# Redesigning a three-sided contact with MraZ, one variant at a time

Arg139 is the most distinctive residue of this site: a long, positively charged side chain on a target helix, within reach of several residues on the binder's first helix. Elsewhere the site is greasier, with Leu58, Leu62, Phe75, Phe77 and Met78 on helices and Pro43 on a loop beside the strand residue His42. The target is MraZ, a bacterial transcriptional regulator, here from an unclassified member of the Verrucomicrobiota; the sequence may be one domain of it.

Target sequence: MATRSPNILHGEHRHTLDEKNRLIVPLSLRAKEARELIVVRHPNAYLSVFTPEQFDKLYQSLVEKNKEAKERRSFVFMMNHVARTVPIDTQGRMSLAQAEVEHVGPGREVVFTRGSELSLFEIWNVSRHSAATQNEHDRFRVTLETEGV

The binder is an 82-residue helical miniprotein. Helix 1 faced Arg139, helix 3 ran past His42, Pro43 and the hydrophobic patch, and helix 4 covered Phe75, Phe77 and the Lys70/Glu71 pair.

Starting binder: DRELTLEQQEEIKRIVKEILKQGITDEEEIRKILEELMKNYEGQNKRFLIELMSLLFDKFMQTGNPQAMIWYHVAYLLKEEQ

A model of the two together, with the target as the first chain:
């Protein structure tokens, strides 16, 4: 039995990329007023999805806390290299760019999950998500065995 | 590249905490530190750098810590050299 906030759902939604690399974004995983999202190619080979407001806040915080040009250049590098603003169409779909499809990996089946406390949600290749989930389960089990023994 | 063990993944988490405490922002110094750390991950350098980048990315998104982005950038360049 898990104790969870009633407003936080950790759901996994299985979807298939269509011929034009589009995915329906479930309403349960996005703000109803959102018209675009920021898609980031996360180093662990999944897509991390954020709202434009989240990125605006991060950029403003960077400007306020640090005025050094190198930090701003590194932020711009990250945004230009790994992030893209993606519109949500009238049918609730987002189109993935080829780089994002390649980043997720082979096959056309993906899983949408709620992200960490920061991201809106994540998009994973099904096999990679299964492997990542198993690794977290194994880490938790090893921790319990170490502390219990 | 060989897969990182669970113990190696936990060690990399500790490494991220330590390097971000040091306040180093000079890219050449960061590169030297990463190259030294990579010696402990011979045969796994790309996987080490990817795990490091993942943790740094998450740290930046969580805290806005600008140092995490600089370390991420240098790690990315080293990864591309692998």
């Amino acid at each position: 039995m898990a104790t969870r906030s009633p407003n936080i759902l950790h759901g996994e939604h299985r979807h298939t990329l269509d011929e034009k690399n589009r995915l329906i974004v479930p309403l349960s995983l996005r703000a109803k007023e959102a018209r675009e999202l920021i898609v980031v190619r996360h180093p662990n080979a999944y897509l991390s999805v954020f709202t434009p407001e989240q990125f605006d806040k991060l950029y403003q915080s960077l400007v306020e806390k640090n005025k050094e040009a190198k930090e701003r250049r590194s932020f711009v590098f990250m945004m230009n290299h790994v992030a893209r603003t993606v519109p949500i169409d009238t049918q609730g779909r987002m189109s993935l760019a080829q780089a994002e499809v390649e980043h997720v990996g082979p096959g056309r089946e993906v899983v949408f999950t709620r992200g960490s406390e920061l991201s809106l949600f994540e998009i994973w290749n099904v096999s990679r998500h299964s492997a990542a989930t198993q690794n977290e389960h194994d880490r938790f089990r090893v921790t319990l065995e170490t502390e219990g023994v | 590249d060989r897969e990182l063990t669970l113990e190696q993944q936990e060690e990399i988490k500790r490494i991220v905490k330590e390097i971000l405490k040091q306040g180093i922002t000079d890219e050449e110094e960061i590169r030297k530190i990463l190259e030294e750390l990579m010696k402990n991950y011979e045969g796994q350098n790309k996987r080490f750098l990817i795990e490091l980048m993942s943790l740094l990315f998450d740290k930046f998104m969580q805290t806005g810590n600008p140092q995490a982005m600089i370390w991420y950038h240098v790690a990315y360049l080293l990864k591309e050299e692998q």

Everything said here about binding comes from computed structures and computed rankings, not from measurement. Whether any of these designs really binds is unknown. Each variant was built on the baseline, meaning the best design so far.

## 1. F60L

Phe60 sat on helix 3 of the binder, its ring against Leu58, Phe75 and Met78 of the target. The substitution kept a hydrophobic side chain but removed the aromatic ring.

F60L, applied to this binder, was predicted to yield a looser binder of the target, and the baseline stayed as it was. The model no longer placed the binder reliably, so no new contacts can be read. A likely reason is that leucine is smaller and offers no flat ring to Phe75.

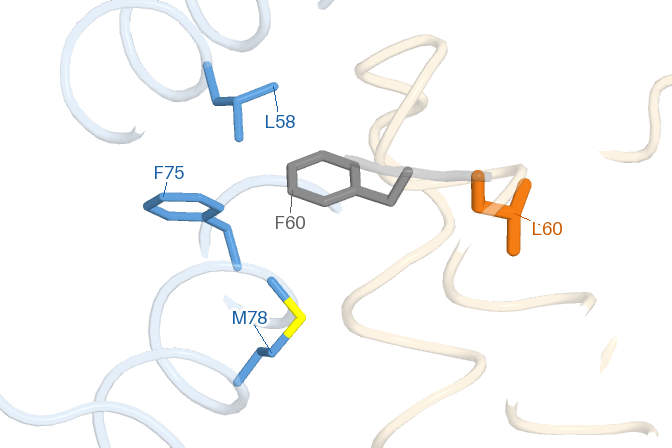
Close-up of F60L laid onto the earlier design's pose, with the old side chain gray, the new one orange, and target residues Leu58, Phe75 and Met78 blue. Here and below, any dashes link polar atoms that lie close in one sampled model; the discussion ignores those that don't recur across predictions.

## 2. E10D and M69A

Glu10, on helix 1, made a salt bridge with the target's Arg139. Met69, on helix 4, lay against Leu62 and Phe75. Both substitutions shortened the side chain.

Predicted affinity after E10D and M69A stood about level with that of the baseline, which was kept. Asp10 now made only marginal contact with Arg139, while Ala69 rested on Ser74 and Phe75. Binder Tyr72 gained Met78, but Phe57 lost Phe50 and Pro66 lost Leu62. Perhaps these small gains and losses offset one another; the pair does not show what either substitution did alone.

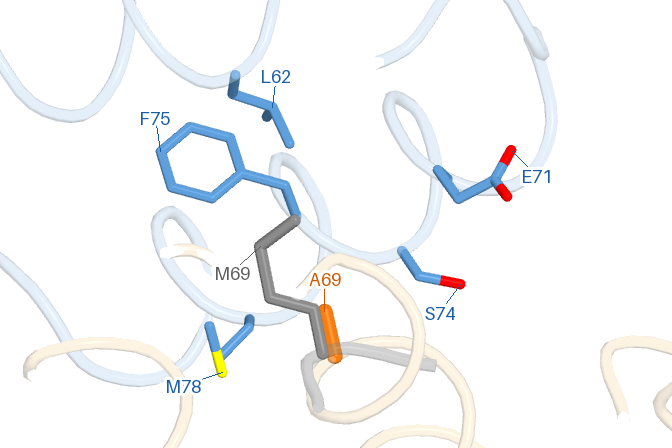
Close-up of M69A with target residues Leu62, Glu71, Ser74, Phe75 and Met78.

## 3. L6V, E51V, F60V and M61S

Leu6 on helix 1 packed against Arg139. On helix 3, Glu51 had only slight contact with Asn44, Phe60 covered Leu58, Phe75 and Met78, and Met61 reached Phe50, Phe55, Leu58 and Leu118.

With these four substitutions, the complex with the target was predicted to be less stable, and the baseline was unchanged. No dependable pose emerged. The likeliest common thread is lost hydrophobic bulk at 6, 60 and 61, though the blame cannot be divided among the four.

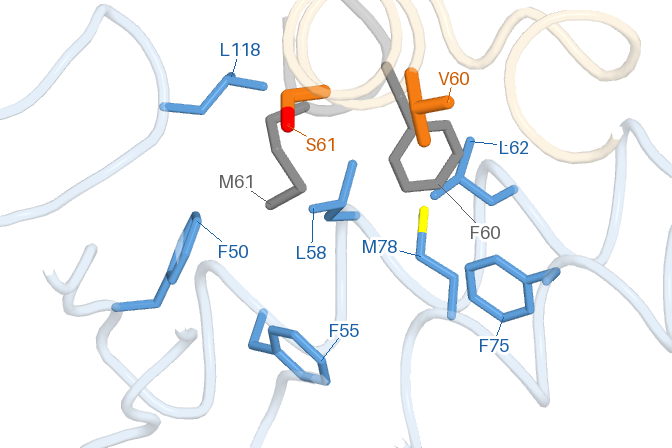
Close-up of M61S and F60V with target residues Phe50, Phe55, Leu58, Leu62, Phe75, Met78 and Leu118.

## 4. K13E, M69G, H73A and L77F

Lys13, on helix 1, placed a positive charge near the target's positive Arg139. On helix 4, Met69 packed on Leu62 and Phe75, His73 packed on the target's Phe77, and the binder's Leu77 had no steady target contact.

For this quartet and predicted binding to the target, the direction was strongly upward, and all four substitutions were carried into a new baseline. Glu13 formed a salt bridge with Arg139, Ala73 still packed on the target's Phe77, and the binder's new Phe77 joined it there. Gly69 kept only faint contact with Ser74 and Met78. Gln9 gained a hydrogen bond to Asn135. Phe60 moved from Leu58 toward Leu62 and Asn66, while Ile50 lost its packing on Pro43 and Phe57 lost Phe50. Relief of the like-charge clash and the added aromatic contact probably helped, but nothing here separates the four.

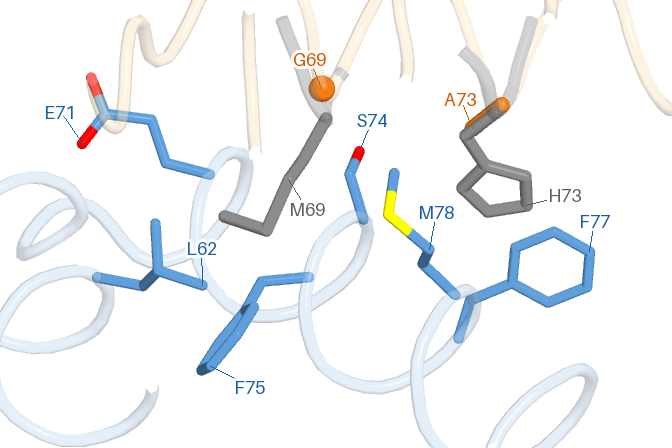
Close-up of M69G and H73A with target residues Leu62, Glu71, Ser74, Phe75, Phe77 and Met78.

## 5. L37K

Leu37 lay on helix 2 of the binder and had no steady contact with the target. The substitution exchanged a hydrophobic side chain for a charged one.

What the L37K variant did to predicted binding, relative to the baseline, was reduce it greatly; the substitution was dropped. The pose became unreliable. Target contacts cannot explain this, since there were none to lose. Possibly the charge upset the binder's own packing.

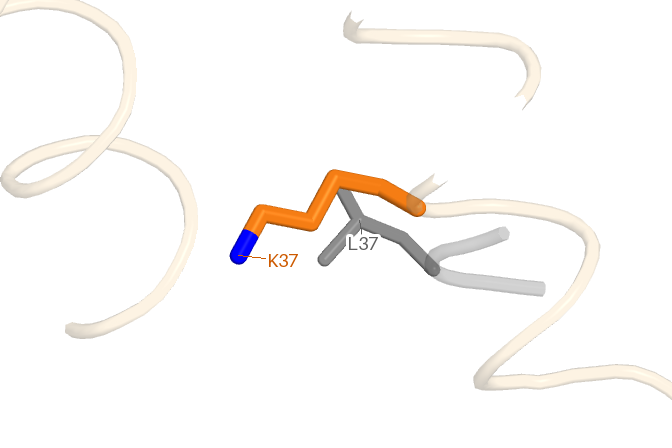
Close-up of L37K laid onto the earlier design's pose, with no target residue near enough to be drawn.

## 6. I50N

Ile50, on helix 3, now made only glancing contact with Pro43 and Asn44 of the target. Asparagine is similar in size but polar.

The predicted outcome of I50N for engagement of the target was essentially no change, so the baseline stood. The Asn50 side chain hydrogen-bonded to the backbone of Pro43. That polar contact may have made up for the little hydrophobic contact given away.

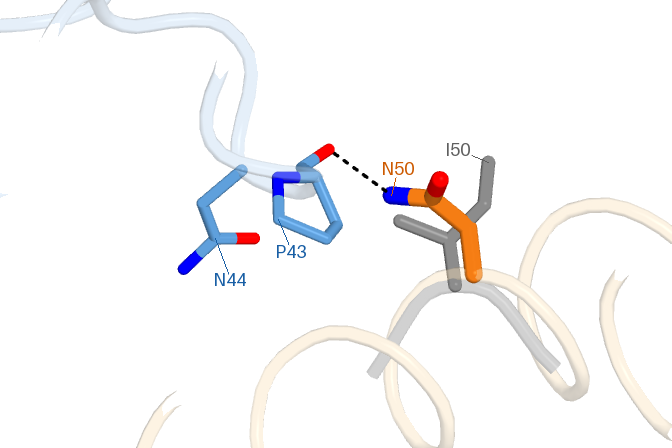
Close-up of I50N with target residues Pro43 and Asn44.

## 7. I50R and F57M

Ile50 was still at the margin near Pro43 and Asn44. Phe57, also on helix 3, was far more engaged, packing on Val40, His42, Pro43 and Met78.

I50R and F57M, applied together to this binder, were predicted to yield a much looser binder of the target, and neither was kept. No trustworthy pose remained. Loss of the aromatic ring at 57 is a plausible contributor, but the new charge at 50 could also have mattered.

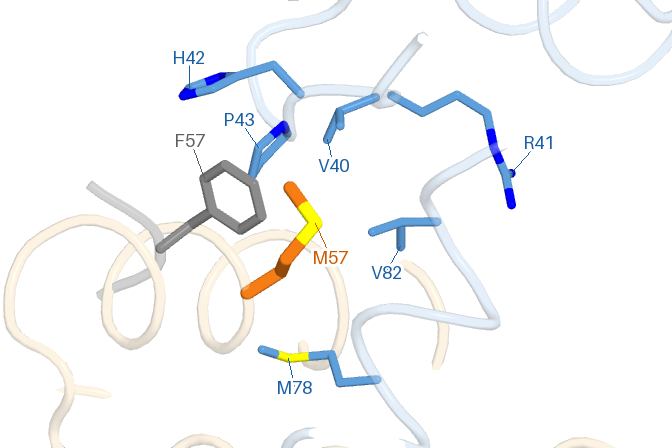
Close-up of F57M with target residues Val40, Arg41, His42, Pro43, Met78 and Val82.

## 8. Y72D

Tyr72, on helix 4, packed on the target's Pro43 and Met78. Aspartate in its place is short, charged and has no ring.

Predicted affinity after Y72D stood far below that of the baseline, which was retained. The binder could no longer be placed with confidence. A small negative side chain is poorly suited to a hydrophobic surface of proline and methionine, which probably accounts for the loss.

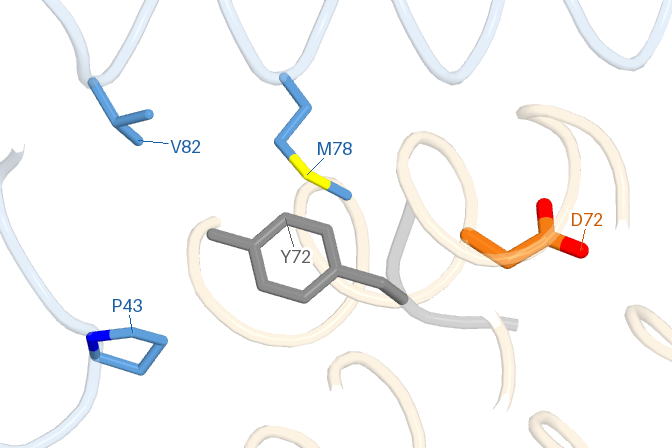
Close-up of Y72D laid onto the earlier design's pose, with target residues Pro43, Met78 and Val82.

## 9. E13Q

Glu13, on helix 1, held its salt bridge with Arg139. Glutamine keeps the length and polarity but removes the charge.

With E13Q, the complex with the target was predicted to be about as stable as before, and the baseline kept Glu13. Gln13 barely reached Arg139, while neighboring Gln9 exchanged its hydrogen bond to Asn135 for one to Arg139. That exchange may have compensated for the lost salt bridge.

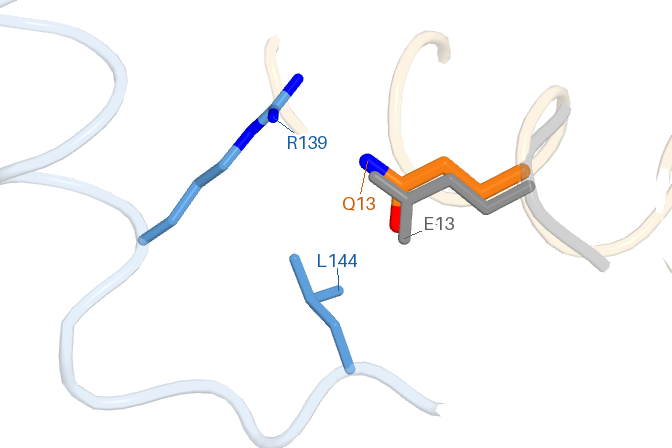
Close-up of E13Q with target residues Arg139 and Leu144.

## 10. Q9L, K17Q, F60Y and F77D

Gln9 hydrogen-bonded to Asn135, and Lys17, also on helix 1, had no steady target contact. Phe60 packed on Leu62, Asn66, Phe75 and Met78, and the binder's Phe77 packed on the target's Phe77.

For these four substitutions and predicted binding to the target, the direction was steeply downward, and all were discarded. The pose was not reliable. Putting a charge at 77, against an aromatic ring, is one likely problem, but the four cannot be told apart.

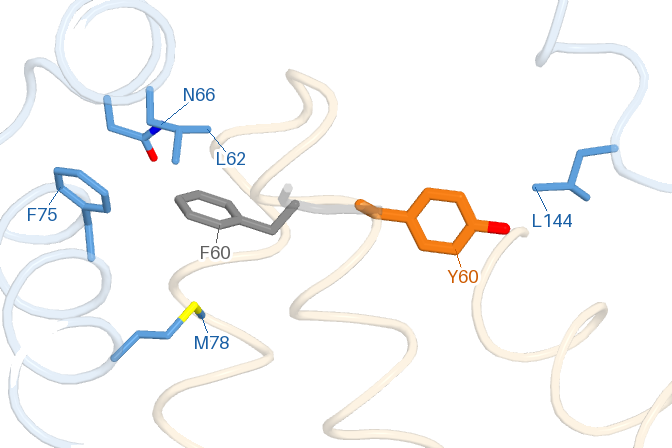
Close-up of F60Y laid onto the earlier design's pose, with target residues Leu62, Asn66, Phe75, Met78 and Leu144.

## 11. L6I

Leu6, on helix 1, packed against Arg139. Isoleucine has the same size and greasiness but branches closer to the backbone.

What the L6I variant did to predicted binding, relative to the baseline, was improve it, and Ile6 was carried forward. It packed on Asp138 as well as Arg139. The changed side-chain shape probably allowed this broader contact.

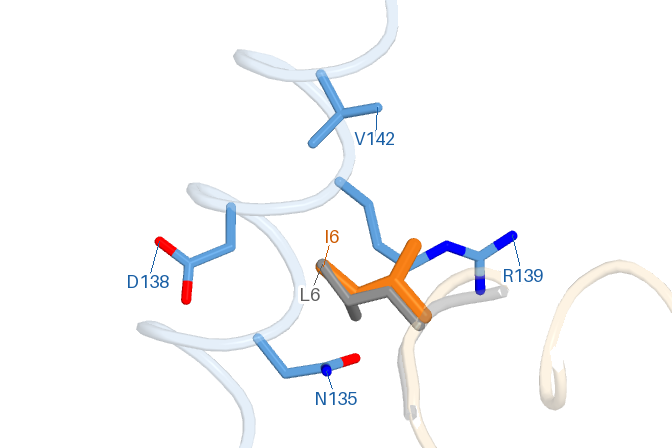
Close-up of L6I with target residues Asn135, Asp138, Arg139 and Val142.

## 12. D58G and M61Q

Both residues lay on helix 3. Asp58 hydrogen-bonded to the target's His42, and Met61 packed on Leu58.

The predicted outcome of D58G and M61Q for engagement of the target was a large loss, and the baseline was untouched. No dependable pose was left. Glycine has no side chain with which to reach His42, and glutamine is a more polar partner for Leu58; either could have contributed.

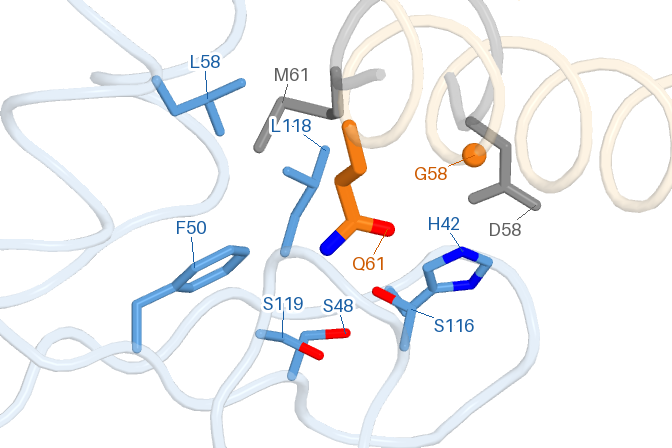
Close-up of M61Q and D58G with target residues His42, Ser48, Phe50, Leu58, Ser116, Leu118 and Ser119.

## 13. E10F and L52V

By this stage Glu10 had only marginal contact with Arg139, and Leu52, on helix 3, had no steady contact with the target.

E10F and L52V, applied together to this binder, were predicted to yield a tighter binder of the target, and both entered the new baseline. Phe10 packed on Arg139 and Val142. Ile6 also gained Val142, Gln9 gained a hydrogen bond to Arg139, and Tyr76 gained one to His81. Val52 still had no steady contact. The larger hydrophobic surface at 10 is the likelier source of the gain, though L52V was never tested alone.

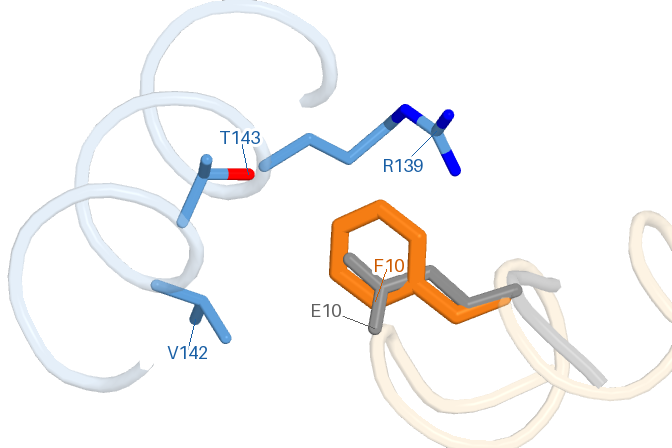
Close-up of E10F with target residues Arg139, Val142 and Thr143.

## 14. G64D

Gly64 occupied the loop between helices 3 and 4, where its backbone hydrogen-bonded to the target's Asn66. Aspartate added a charged side chain.

Predicted affinity after G64D stood far below that of the baseline, which remained in place. The pose shifted, and Asp64 had no steady target contact. Phe60 lost Asn66, and Tyr76 lost both its packing and its hydrogen bond with His81. Perhaps this tight spot had no room for a larger side chain.

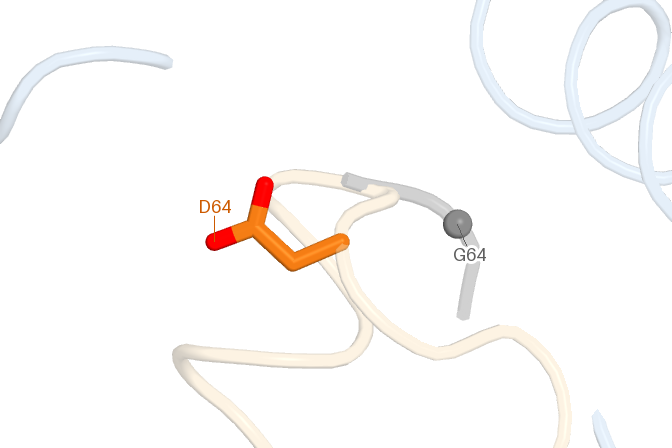
Close-up of G64D with the old binder laid onto the new pose and no target residue near enough to be drawn.

## 15. I6P

Ile6 packed on Asp138, Arg139 and Val142. Proline is also nonpolar, but its ring closes onto its own backbone.

With I6P, the complex with the target was predicted to be less stable, and Ile6 was kept. Pro6 touched the same three residues, and Gln9 even added packing on Arg139, so the contacts do not explain the result. Proline often disturbs helices, which may be the cause.

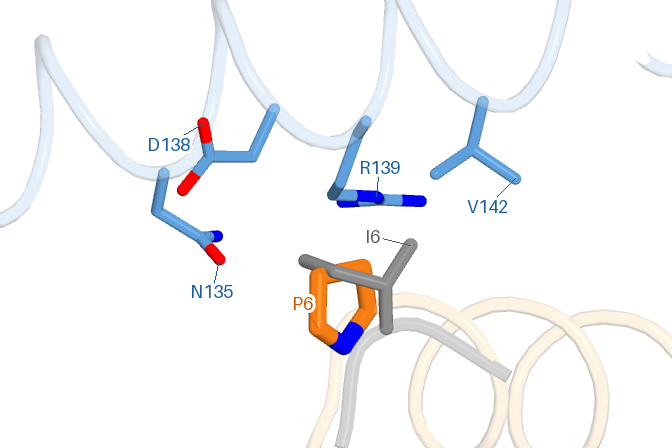
Close-up of I6P with target residues Asn135, Asp138, Arg139 and Val142.

## 16. F10H, I50W, Y72M and A73E

Phe10 packed on Arg139 and Val142, and Tyr72 on Pro43 and Met78. Ile50 only grazed Pro43, and Ala73 only grazed Ser74 and the target's Phe77.

For this set and predicted binding to the target, the direction was sharply downward, and none of the four was adopted. The pose was unreliable. Aromatic surface was lost at 72 and a charge was added at 73, both plausible causes, but the individual effects remain unknown.

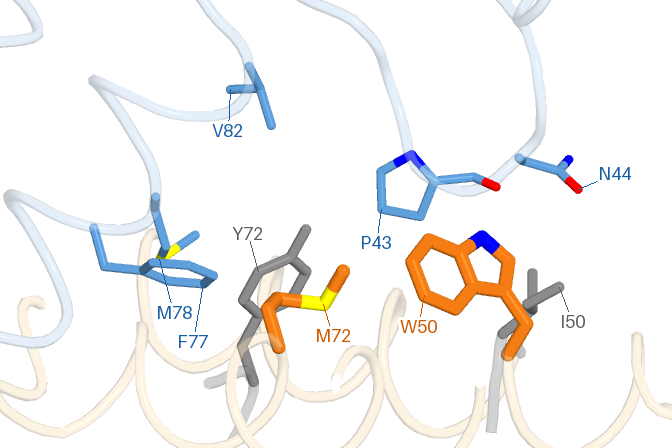
Close-up of Y72M and I50W laid onto the earlier design's pose, with target residues Pro43, Asn44, Phe77, Met78 and Val82.

## The final design

The overall best was the variant carrying E10F and L52V on top of L6I, K13E, M69G, H73A and L77F. It was predicted to bind far better than the starting design, with a confidently modelled interface.

Final binder: DRELTIEQQFEIERIVKEILKQGITDEEEIRKILEELMKNYEGQNKRFLIEVMSLLFDKFMQTGNPQAGIWYAVAYFLKEEQ

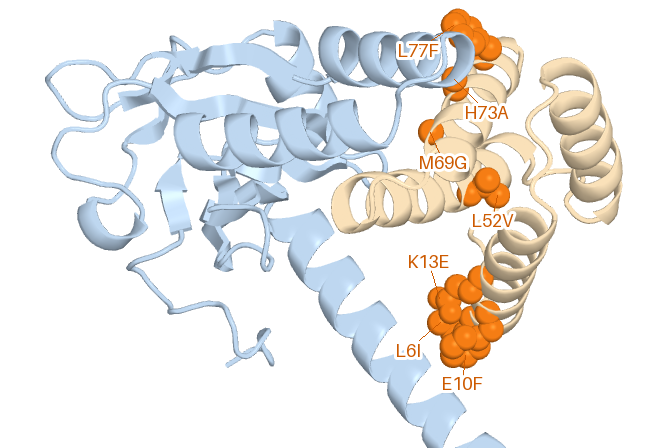
The whole final complex, with the target pale blue, the binder pale orange, and side chains that differ from the start shown as orange spheres.

## What this target wants from a binder

Around Arg139, the predictions favor a mixed surface. Position 6 wants a nonpolar side chain, with isoleucine ranked above both leucine and proline. Phenylalanine at 10 looks favorable, subject to the untested share of L52V. Gln9 supplies hydrogen bonds to Asn135 and Arg139. At 13, glutamate and glutamine ranked about equally, so a salt bridge seems optional; avoiding a positive charge there is sensible, though K13E was never isolated.

Against the hydrophobic patch, the predictions favor large aromatic side chains. Phe60 should stay, since even leucine ranked worse. Tyr72 should not become aspartate. Phe57 packs widely in the final model, and its replacement failed only alongside I50R. On helix 4, small residues at 69 and 73 and phenylalanine at 77 belong to the best design, but their separate contributions are unknown.

Asp58, which bonds to His42, and Met61, which packs on Leu58, are best kept, although they were only ever changed in company. Position 50 is more forgiving: asparagine was tolerated, while arginine and tryptophan appeared only in failed combinations. Gly64 should remain glycine. Finally, Leu37 is a reminder that a residue far from the target can still matter: the predictions disfavor placing a charge there.